# Tuning an antibody against the PABC domain of polyadenylate-binding protein 3

The target is the PABC domain of human polyadenylate-binding protein 3: QETLTASRLASAPPQKQKQMLGERLFPLIQAMHPTLAGKITGMLLEIDNSELLYMLESPESLRSKVDEAVAVLQAHQA

The starting binder is an antibody Fv: VH: QVQLQESGPGLVKPSQTLSLTCSFSGFSLSDKGFSAGWIRQPSGKGLEWLAHIDSDDKEDYNPSLKSRLTISKDTSKNQVSLKITSVTAADTAVYFCARDSNKLLFIDSWGQGTLVTVSS VL: DIQMTQSTSSLSASVGDRVTITCRASQSILFFLNWYQQKPGKAVKLLIYWAKRQESGVPSRFSGSGSGTDYTLTISSLQQEDFATYFCQQTLDVPLTFGQGTKLEIK

Co-folded model of the target and the binder:
Amino acid sequence: QETLTASRLASAPPQKQKQMLGERLFPLIQAMHPTLAGKITGMLLEIDNSELLYMLESPESLRSKVDEAVAVLQAHQA
Amino acid sequence: QVQLQESGPGLVKPSQTLSLTCSFSGFSLSDKGFSAGWIRQPSGKGLEWLAHIDSDDKEDYNPSLKSRLTISKDTSKNQVSLKITSVTAADTAVYFCARDSNKLLFIDSWGQGTLVTVSS
Amino acid sequence: DIQMTQSTSSLSASVGDRVTITCRASQSILFFLNWYQQKPGKAVKLLIYWAKRQESGVPSRFSGSGSGTDYTLTISSLQQEDFATYFCQQTLDVPLTFGQGTKLEIK
Repeated sequence: QETLTASRLASAPPQKQKQMLGERLFPLIQAMHPTLAGKITGMLLEIDNSELLYMLESPESLRSKVDEAVAVLQAHQA
Repeated sequence: QVQLQESGPGLVKPSQTLSLTCSFSGFSLSDKGFSAGWIRQPSGKGLEWLAHIDSDDKEDYNPSLKSRLTISKDTSKNQVSLKITSVTAADTAVYFCARDSNKLLFIDSWGQGTLVTVSS
Repeated sequence: DIQMTQSTSSLSASVGDRVTITCRASQSILFFLNWYQQKPGKAVKLLIYWAKRQESGVPSRFSGSGSGTDYTLTISSLQQEDFATYFCQQTLDVPLTFGQGTKLEIK
């Protein structure tokens, strides 16, 4: 699994950048929430790319945003 | 280049089991992080999602049809299959194979579809 | 089940026109809405995912917008190859559901 750098991300077409970030985020999120991972990833991709790159290397920052997304999903379905 | 090719019986009699197979090329079902499955379209009607199976063998089914559907994946043949039991005329449709390559909840590849007619 | 409604089943337009196609969900789907293009004899093609994000390789004239229940696909300058059927799909809840499609025809 290759590390995604800011340089590699910026060199990709804009329309591919969110998918590249999502593909890296998904397995990390899936480890936390196996059944909701796709929806959580989609919600988190609304965050700016620079912050997402930081979250890929910061488990606590990622966990915090994941918890927020789960709360939104649970409130929507309740 | 990824290609999905549906294979099916063409004609099936009522009450029988409909079997469909999707063969993948340019993509291996032994890869991780994907979901693949089936969508159908009756003539002149909308699309209906049937089932998906992911790289971890987790299966999801349309609840209205779940009792009649079985999806399976054969990584050695690079195939995903669907069975629909107890078919009726309502099952007449074009059946599409579909892939979500990264499980981000959108279908990035479709087959061209195969027509299945249920007729006595 | 979440029902997806495309109120226009058929729409006529000319090359160069700006075209909008709408899709309404029976309840909020946040932004989990995809747009697909279907042409006879060809595989269905993903255009827009998650309401506004363009799939790789899709021409820039295709754009999506909306949130909650109301969504729009826009083709800013229609090309001859864009005559097709367009349908939306929600991916928030199982069963995944599609609009019935909007057929875009040459005028």

Heavy-chain residues carry the prefix H:, light-chain residues L:, and target residues none. Numbering is sequential along each chain.

The site is helical. At the start, CDR-H3 lies against Q19, G22, E23, F26, G38, K39 and T41. Light-chain aromatics cover G42, M43 and L45, while polar side chains from CDR-L2 and CDR-L3 reach Q19, K39 and E46.

Each mutant is built on the best design so far, called the template. All structures and outcomes here are computed rather than measured, so real binding may differ.

1. With H:D56N + H:K103V + H:L105I installed, the antibody is predicted to be a poorer binder. In CDR-H2, H:N56 gains a hydrogen bond to Q30, and in CDR-H3, H:V103 keeps the lysine's contact with F26. However, H:I105 gives up the leucine's packing on G38 and K39, and H:N102 lets go of E23. Two beta-branched side chains may suit this loop badly, though no single swap can be blamed.

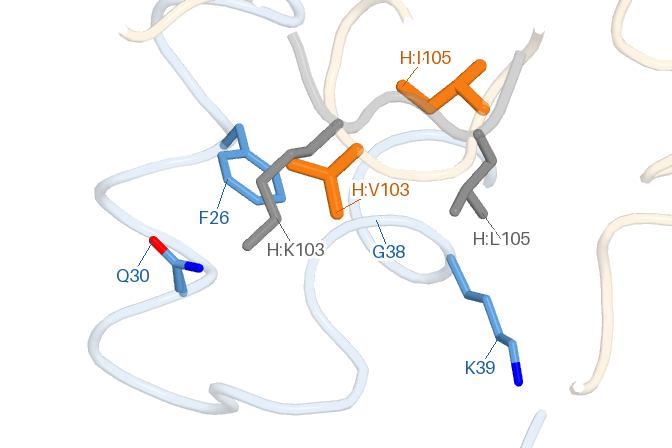
H:K103V and H:L105I near F26, Q30, G38 and K39, with old side chains in gray, new ones in orange and target residues in blue. Throughout, dashed lines are the polar contacts of just the one model drawn; only those that persist from model to model count as bonds in the text.

2. For H:N102L, predicted affinity shows no real departure from the template. The asparagine hydrogen-bonds to E23, whereas leucine can only rest against it, and also reaches F26. Nearby, H:L104 shifts from G22 to G38 and H:F106 leaves Q19. Gains and losses seem to cancel, and the template stays.

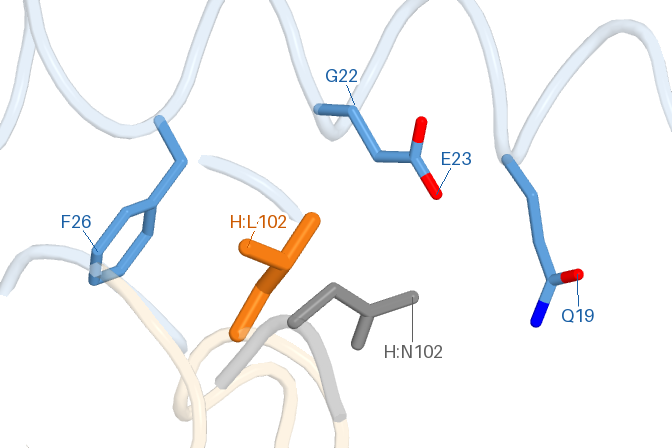
H:N102L beside Q19, G22, E23 and F26.

3. The H:L104N mutant is expected to bind about as strongly as the template. Leucine sits against G22 and T41, while asparagine finds no lasting partner. Meanwhile E23 trades its hydrogen bond with H:N102 for a salt bridge with H:K103. Either the rearrangement compensates or the leucine contributes little to begin with. The swap is not kept.

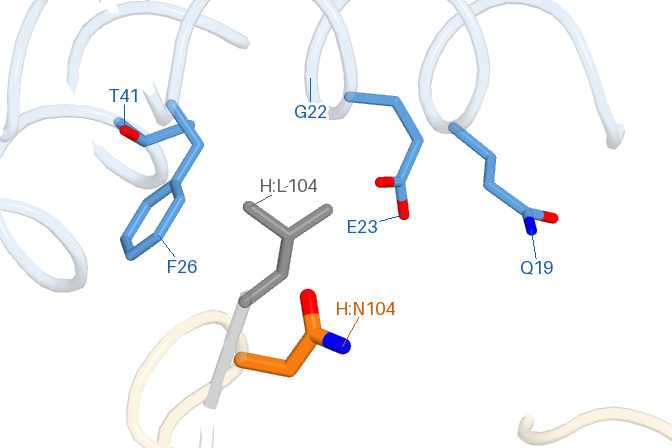
H:L104N with Q19, G22, E23, F26 and T41.

4. Modelled binding after H:N102K + H:K103R + L:E55T is weaker. In the template, these positions touch E23, F26 and Q19 respectively. The mutant cannot be placed reliably on the target, so its contacts are unknown. Extra positive charge near E23 looks attractive on paper, but this combination also replaces two hydrogen-bonding side chains, and the effects cannot be separated.

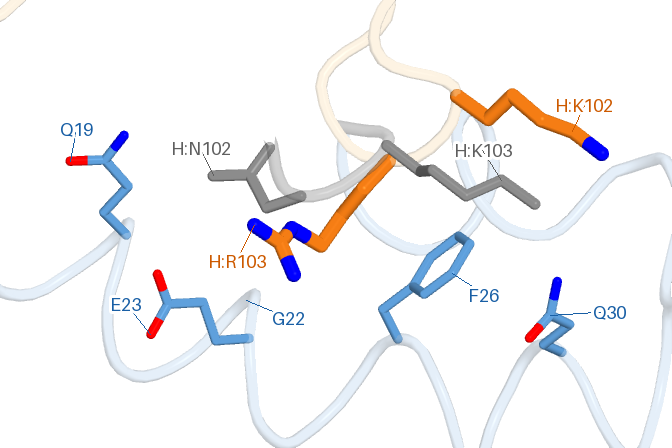
H:N102K and H:K103R with Q19, G22, E23, F26 and Q30.

5. The binder bearing H:K103L is predicted to stick less well than the template. Leucine keeps the lysine's contact with F26 and spreads onto G22, E23 and T41, while H:N102 loses E23 and H:L104 loses G22. It may be displacing its neighbours and covering the acidic E23 without offering a polar partner. A wider footprint for one residue need not help the whole loop.

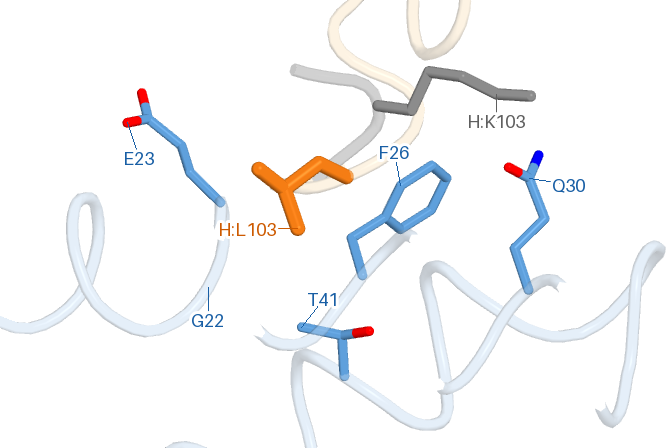
H:K103L among G22, E23, F26, Q30 and T41.

6. With L:E55H in place, the antibody is expected to be a far poorer binder. The glutamate, in CDR-L2, accepts a hydrogen bond from Q19. No trustworthy pose emerges with histidine, so the explanation is an inference: the ring probably cannot reproduce the carboxylate's reach and charge. Mutant 4 also lacks this glutamate, which may account for some of its decline.

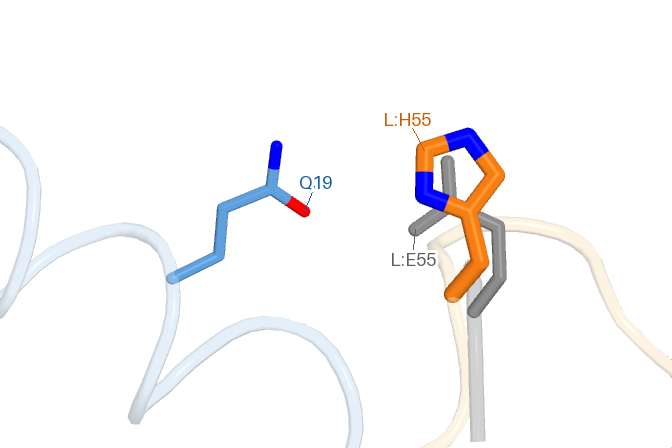
L:E55H next to Q19.

7. For H:K32T + L:Q54L + L:L92D, predicted affinity improves on the template. In CDR-L3, L:D92 keeps the leucine's backbone hydrogen bond to K39 and its packing on H76, adding a salt bridge to the former and a hydrogen bond to the latter. In CDR-L2, L:L54 settles against Q15, which the glutamine only grazes, and L:G57 gains a backbone hydrogen bond there. Position H:32, in CDR-H1, has no stable contact either way. The credit cannot be divided, and all three swaps enter the new template.

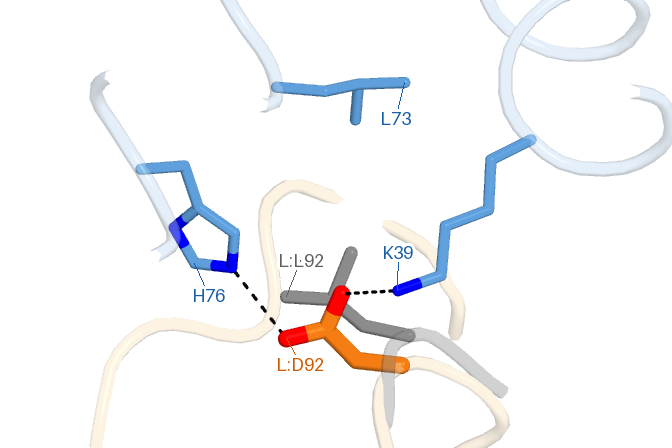
L:L92D with K39, L73 and H76.

8. The L:L96W mutant is computed to bind about as strongly as the template. Neither leucine nor tryptophan at this CDR-L3 position holds a contact with the target, so the added bulk apparently has nothing to work on. H:N102 regains a hydrogen bond to E23 that disappears in mutant 7, without evident benefit. The template keeps its leucine.

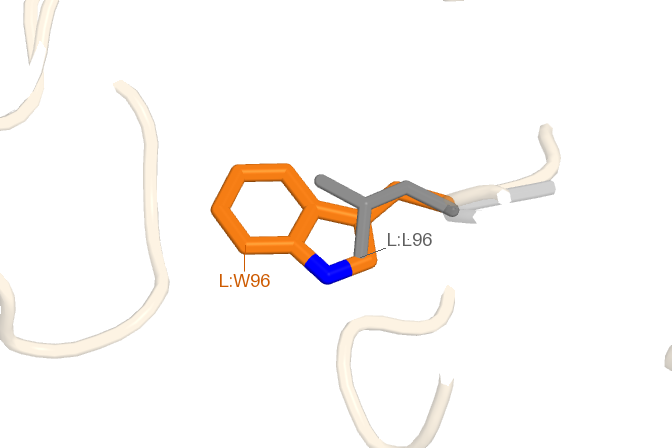
L:L96W, with no target residue close enough to be drawn.

9. Predicted binding after H:N102L + L:R53W + L:L96W is weaker. In CDR-L2, L:R53 forms a salt bridge with E46 and a hydrogen bond to the backbone of L45. Tryptophan removes a like-charge pairing with K18 and still leans on that residue, but loses both polar links. H:L102 touches E23, and L:W96 stays uninvolved. Since those two swaps are each neutral in earlier mutants, losing the arginine is the likeliest cause, though it is not tested alone.

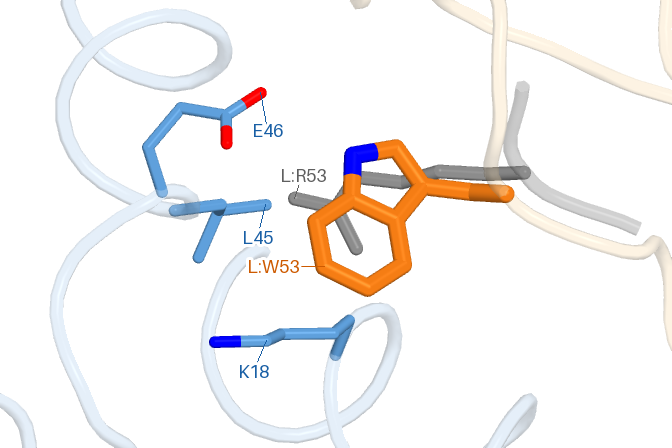
L:R53W beside K18, L45 and E46.

10. The binder bearing H:N102Q is expected to stick about as well as the template. By now the asparagine only brushes F26 and G38, and glutamine does the same. Lengthening the amide by one carbon seems to offer this surface nothing new, and the swap is dropped.

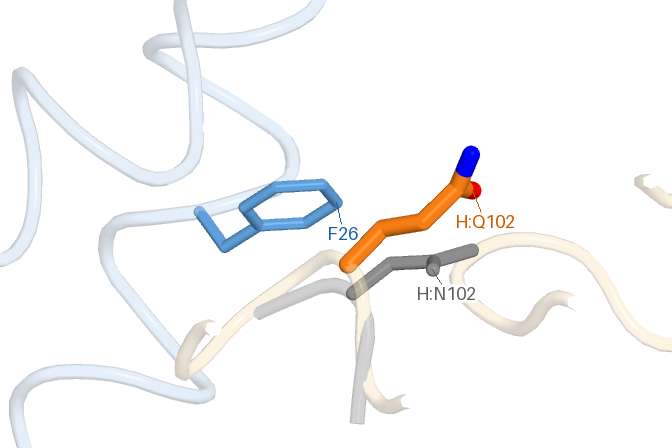
H:N102Q near F26.

11. With L:D92I installed, the antibody is predicted to be a roughly equivalent binder. Isoleucine loses the salt bridge to K39 and the hydrogen bond to H76, but lies against both residues and preserves the backbone hydrogen bond to K39. CDR-H3 also recovers contacts with G22 and E23. The charge therefore looks dispensable, a caution against crediting it for mutant 7. The template retains L:D92.

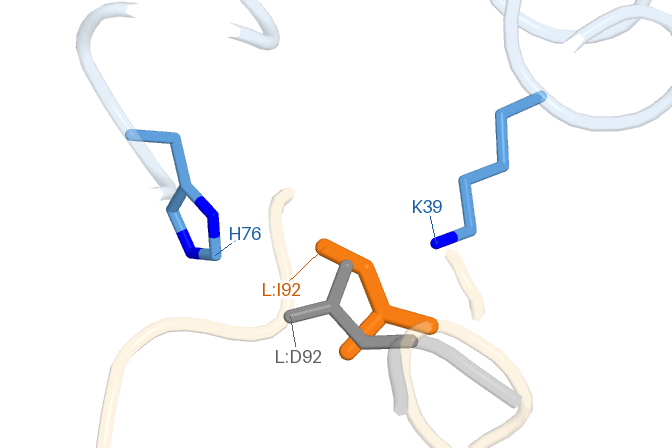
L:D92I with K39 and H76.

12. For L:K52Y, predicted affinity falls far below the template's. This CDR-L2 lysine joins L:R53 in pairing with E46, and tyrosine replaces its flexible, charged side chain with a bulky neutral ring. The mutant's position on the target is too uncertain to read contacts from. Loss of the salt bridge is a plausible cause, perhaps compounded by poor fit.

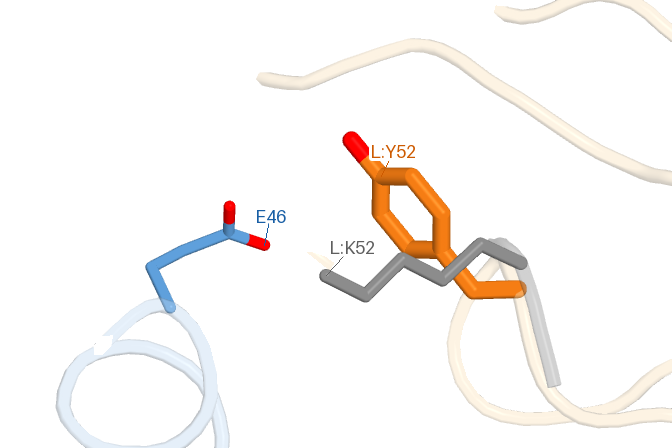
L:K52Y near E46, with the old binder laid onto the new pose.

13. The H:N102F mutant is computed to bind more strongly than the template. Where asparagine skims the surface, phenylalanine nestles against G22, E23, F26 and T41. Glycine leaves room on a helix face, and a large ring probably uses that space while meeting the aromatic F26. Elsewhere, L:R53 moves away from K18. The swap is carried forward.

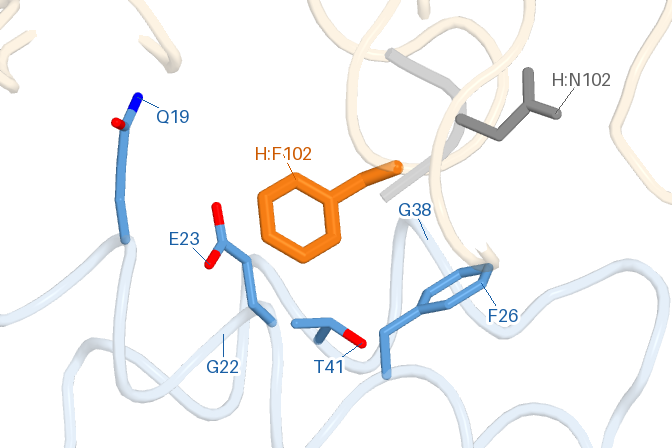
H:N102F among Q19, G22, E23, F26, G38 and T41.

14. Modelled binding after H:L104F is stronger. The leucine has no persistent contact in this template, whereas phenylalanine lies across Q19, G22 and E23. H:K103 gains a salt bridge to E23, L:F32 reaches L73 and L:W50 reaches T41, although H:F102 withdraws from G22 and T41. The new ring appears to take over the space above G22 and may seat both chains better. This mutant becomes the template.

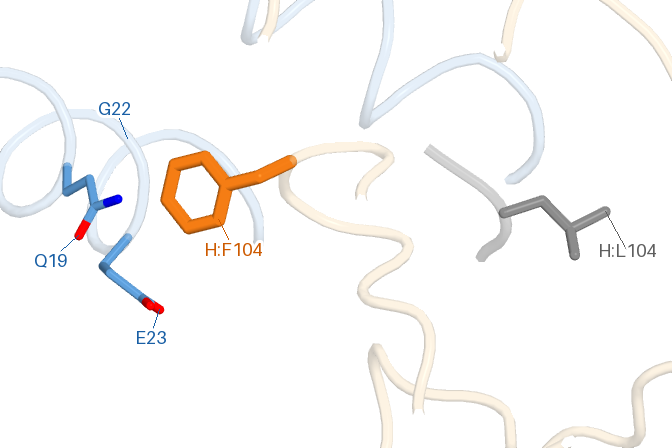
H:L104F with Q19, G22 and E23, the old binder superposed on the new pose.

15. The binder bearing L:K52H is predicted to stick less well than the template. Histidine still reaches E46, but a hydrogen bond replaces the salt bridge. CDR-H3 shifts too: H:F102 regains packing, while H:K103 loses its salt bridge and its hold on F26, and H:F104 leaves Q19. Histidine is mostly uncharged at neutral pH, so this and mutant 12 together suggest that E46 prefers a positive partner here.

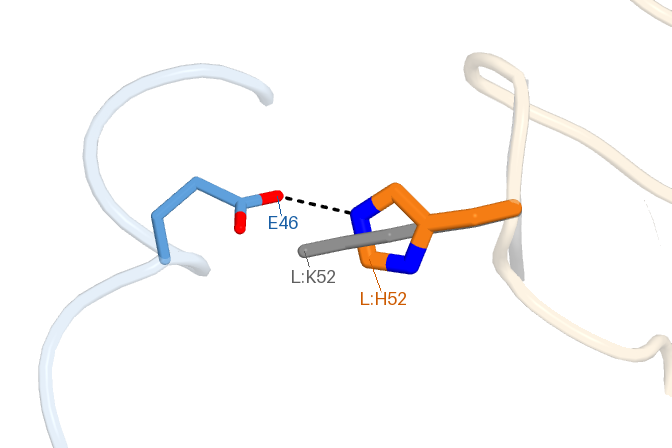
L:K52H next to E46.

16. With H:F102L installed, the antibody is expected to be a better binder. In this template the phenylalanine makes only glancing contact with F26 and G38, as does the leucine, so the contacts do not explain the gain. Possibly a smaller hydrophobic residue is easier to accommodate once H:F104 covers G22. The swap is kept.

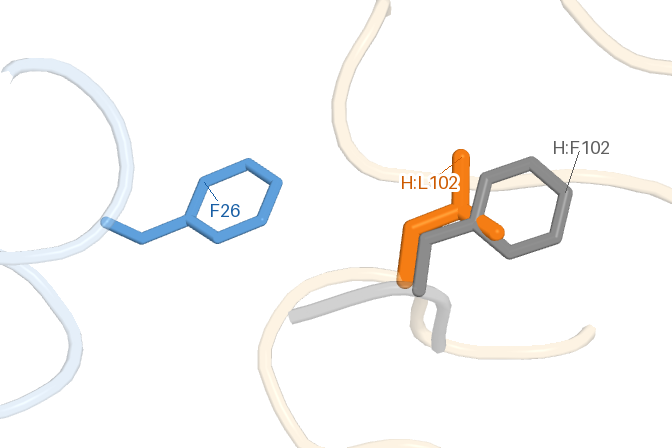
H:F102L near F26.

Mutant 16 is the best design overall, with a confidently modelled interface and far better predicted binding than the start. It carries H:K32T + H:N102L + H:L104F + L:Q54L + L:L92D.

Its sequence is: VH: QVQLQESGPGLVKPSQTLSLTCSFSGFSLSDTGFSAGWIRQPSGKGLEWLAHIDSDDKEDYNPSLKSRLTISKDTSKNQVSLKITSVTAADTAVYFCARDSLKFLFIDSWGQGTLVTVSS VL: DIQMTQSTSSLSASVGDRVTITCRASQSILFFLNWYQQKPGKAVKLLIYWAKRLESGVPSRFSGSGSGTDYTLTISSLQQEDFATYFCQQTDDVPLTFGQGTKLEIK

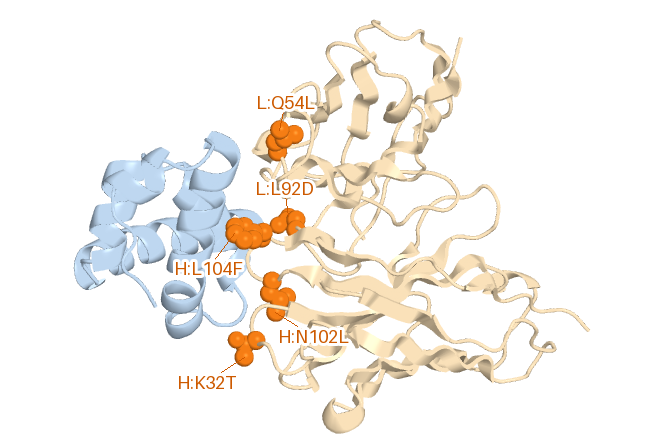
The whole final complex, with the target in pale blue, the binder in pale orange and the side chains that differ from the start as orange spheres.

Against this target, the predictions favor hydrophobic side chains over the helical glycines: H:F104 on G22, H:L105 on G38, and L:F31 and L:W50 on G42, with L:F32 alongside on K39 and L73. Around that packing they favor matched polar partners, namely positive L:K52 and L:R53 for E46, H:K103 for E23, and L:E55 and L:Y49 to hydrogen-bond with Q19.

Other positions allow more freedom. Aspartate and isoleucine serve about equally at L:92, where both keep the backbone hydrogen bond to K39. The preference at H:102 depends on its neighbour, with phenylalanine beating asparagine while H:104 is leucine, and leucine beating phenylalanine once H:104 carries the ring. Added bulk at L:96 brings no predicted benefit. The predictions argue against leucine at H:103 and, most strongly, against trading the charged CDR-L2 side chains that face E46 and Q19 for neutral rings.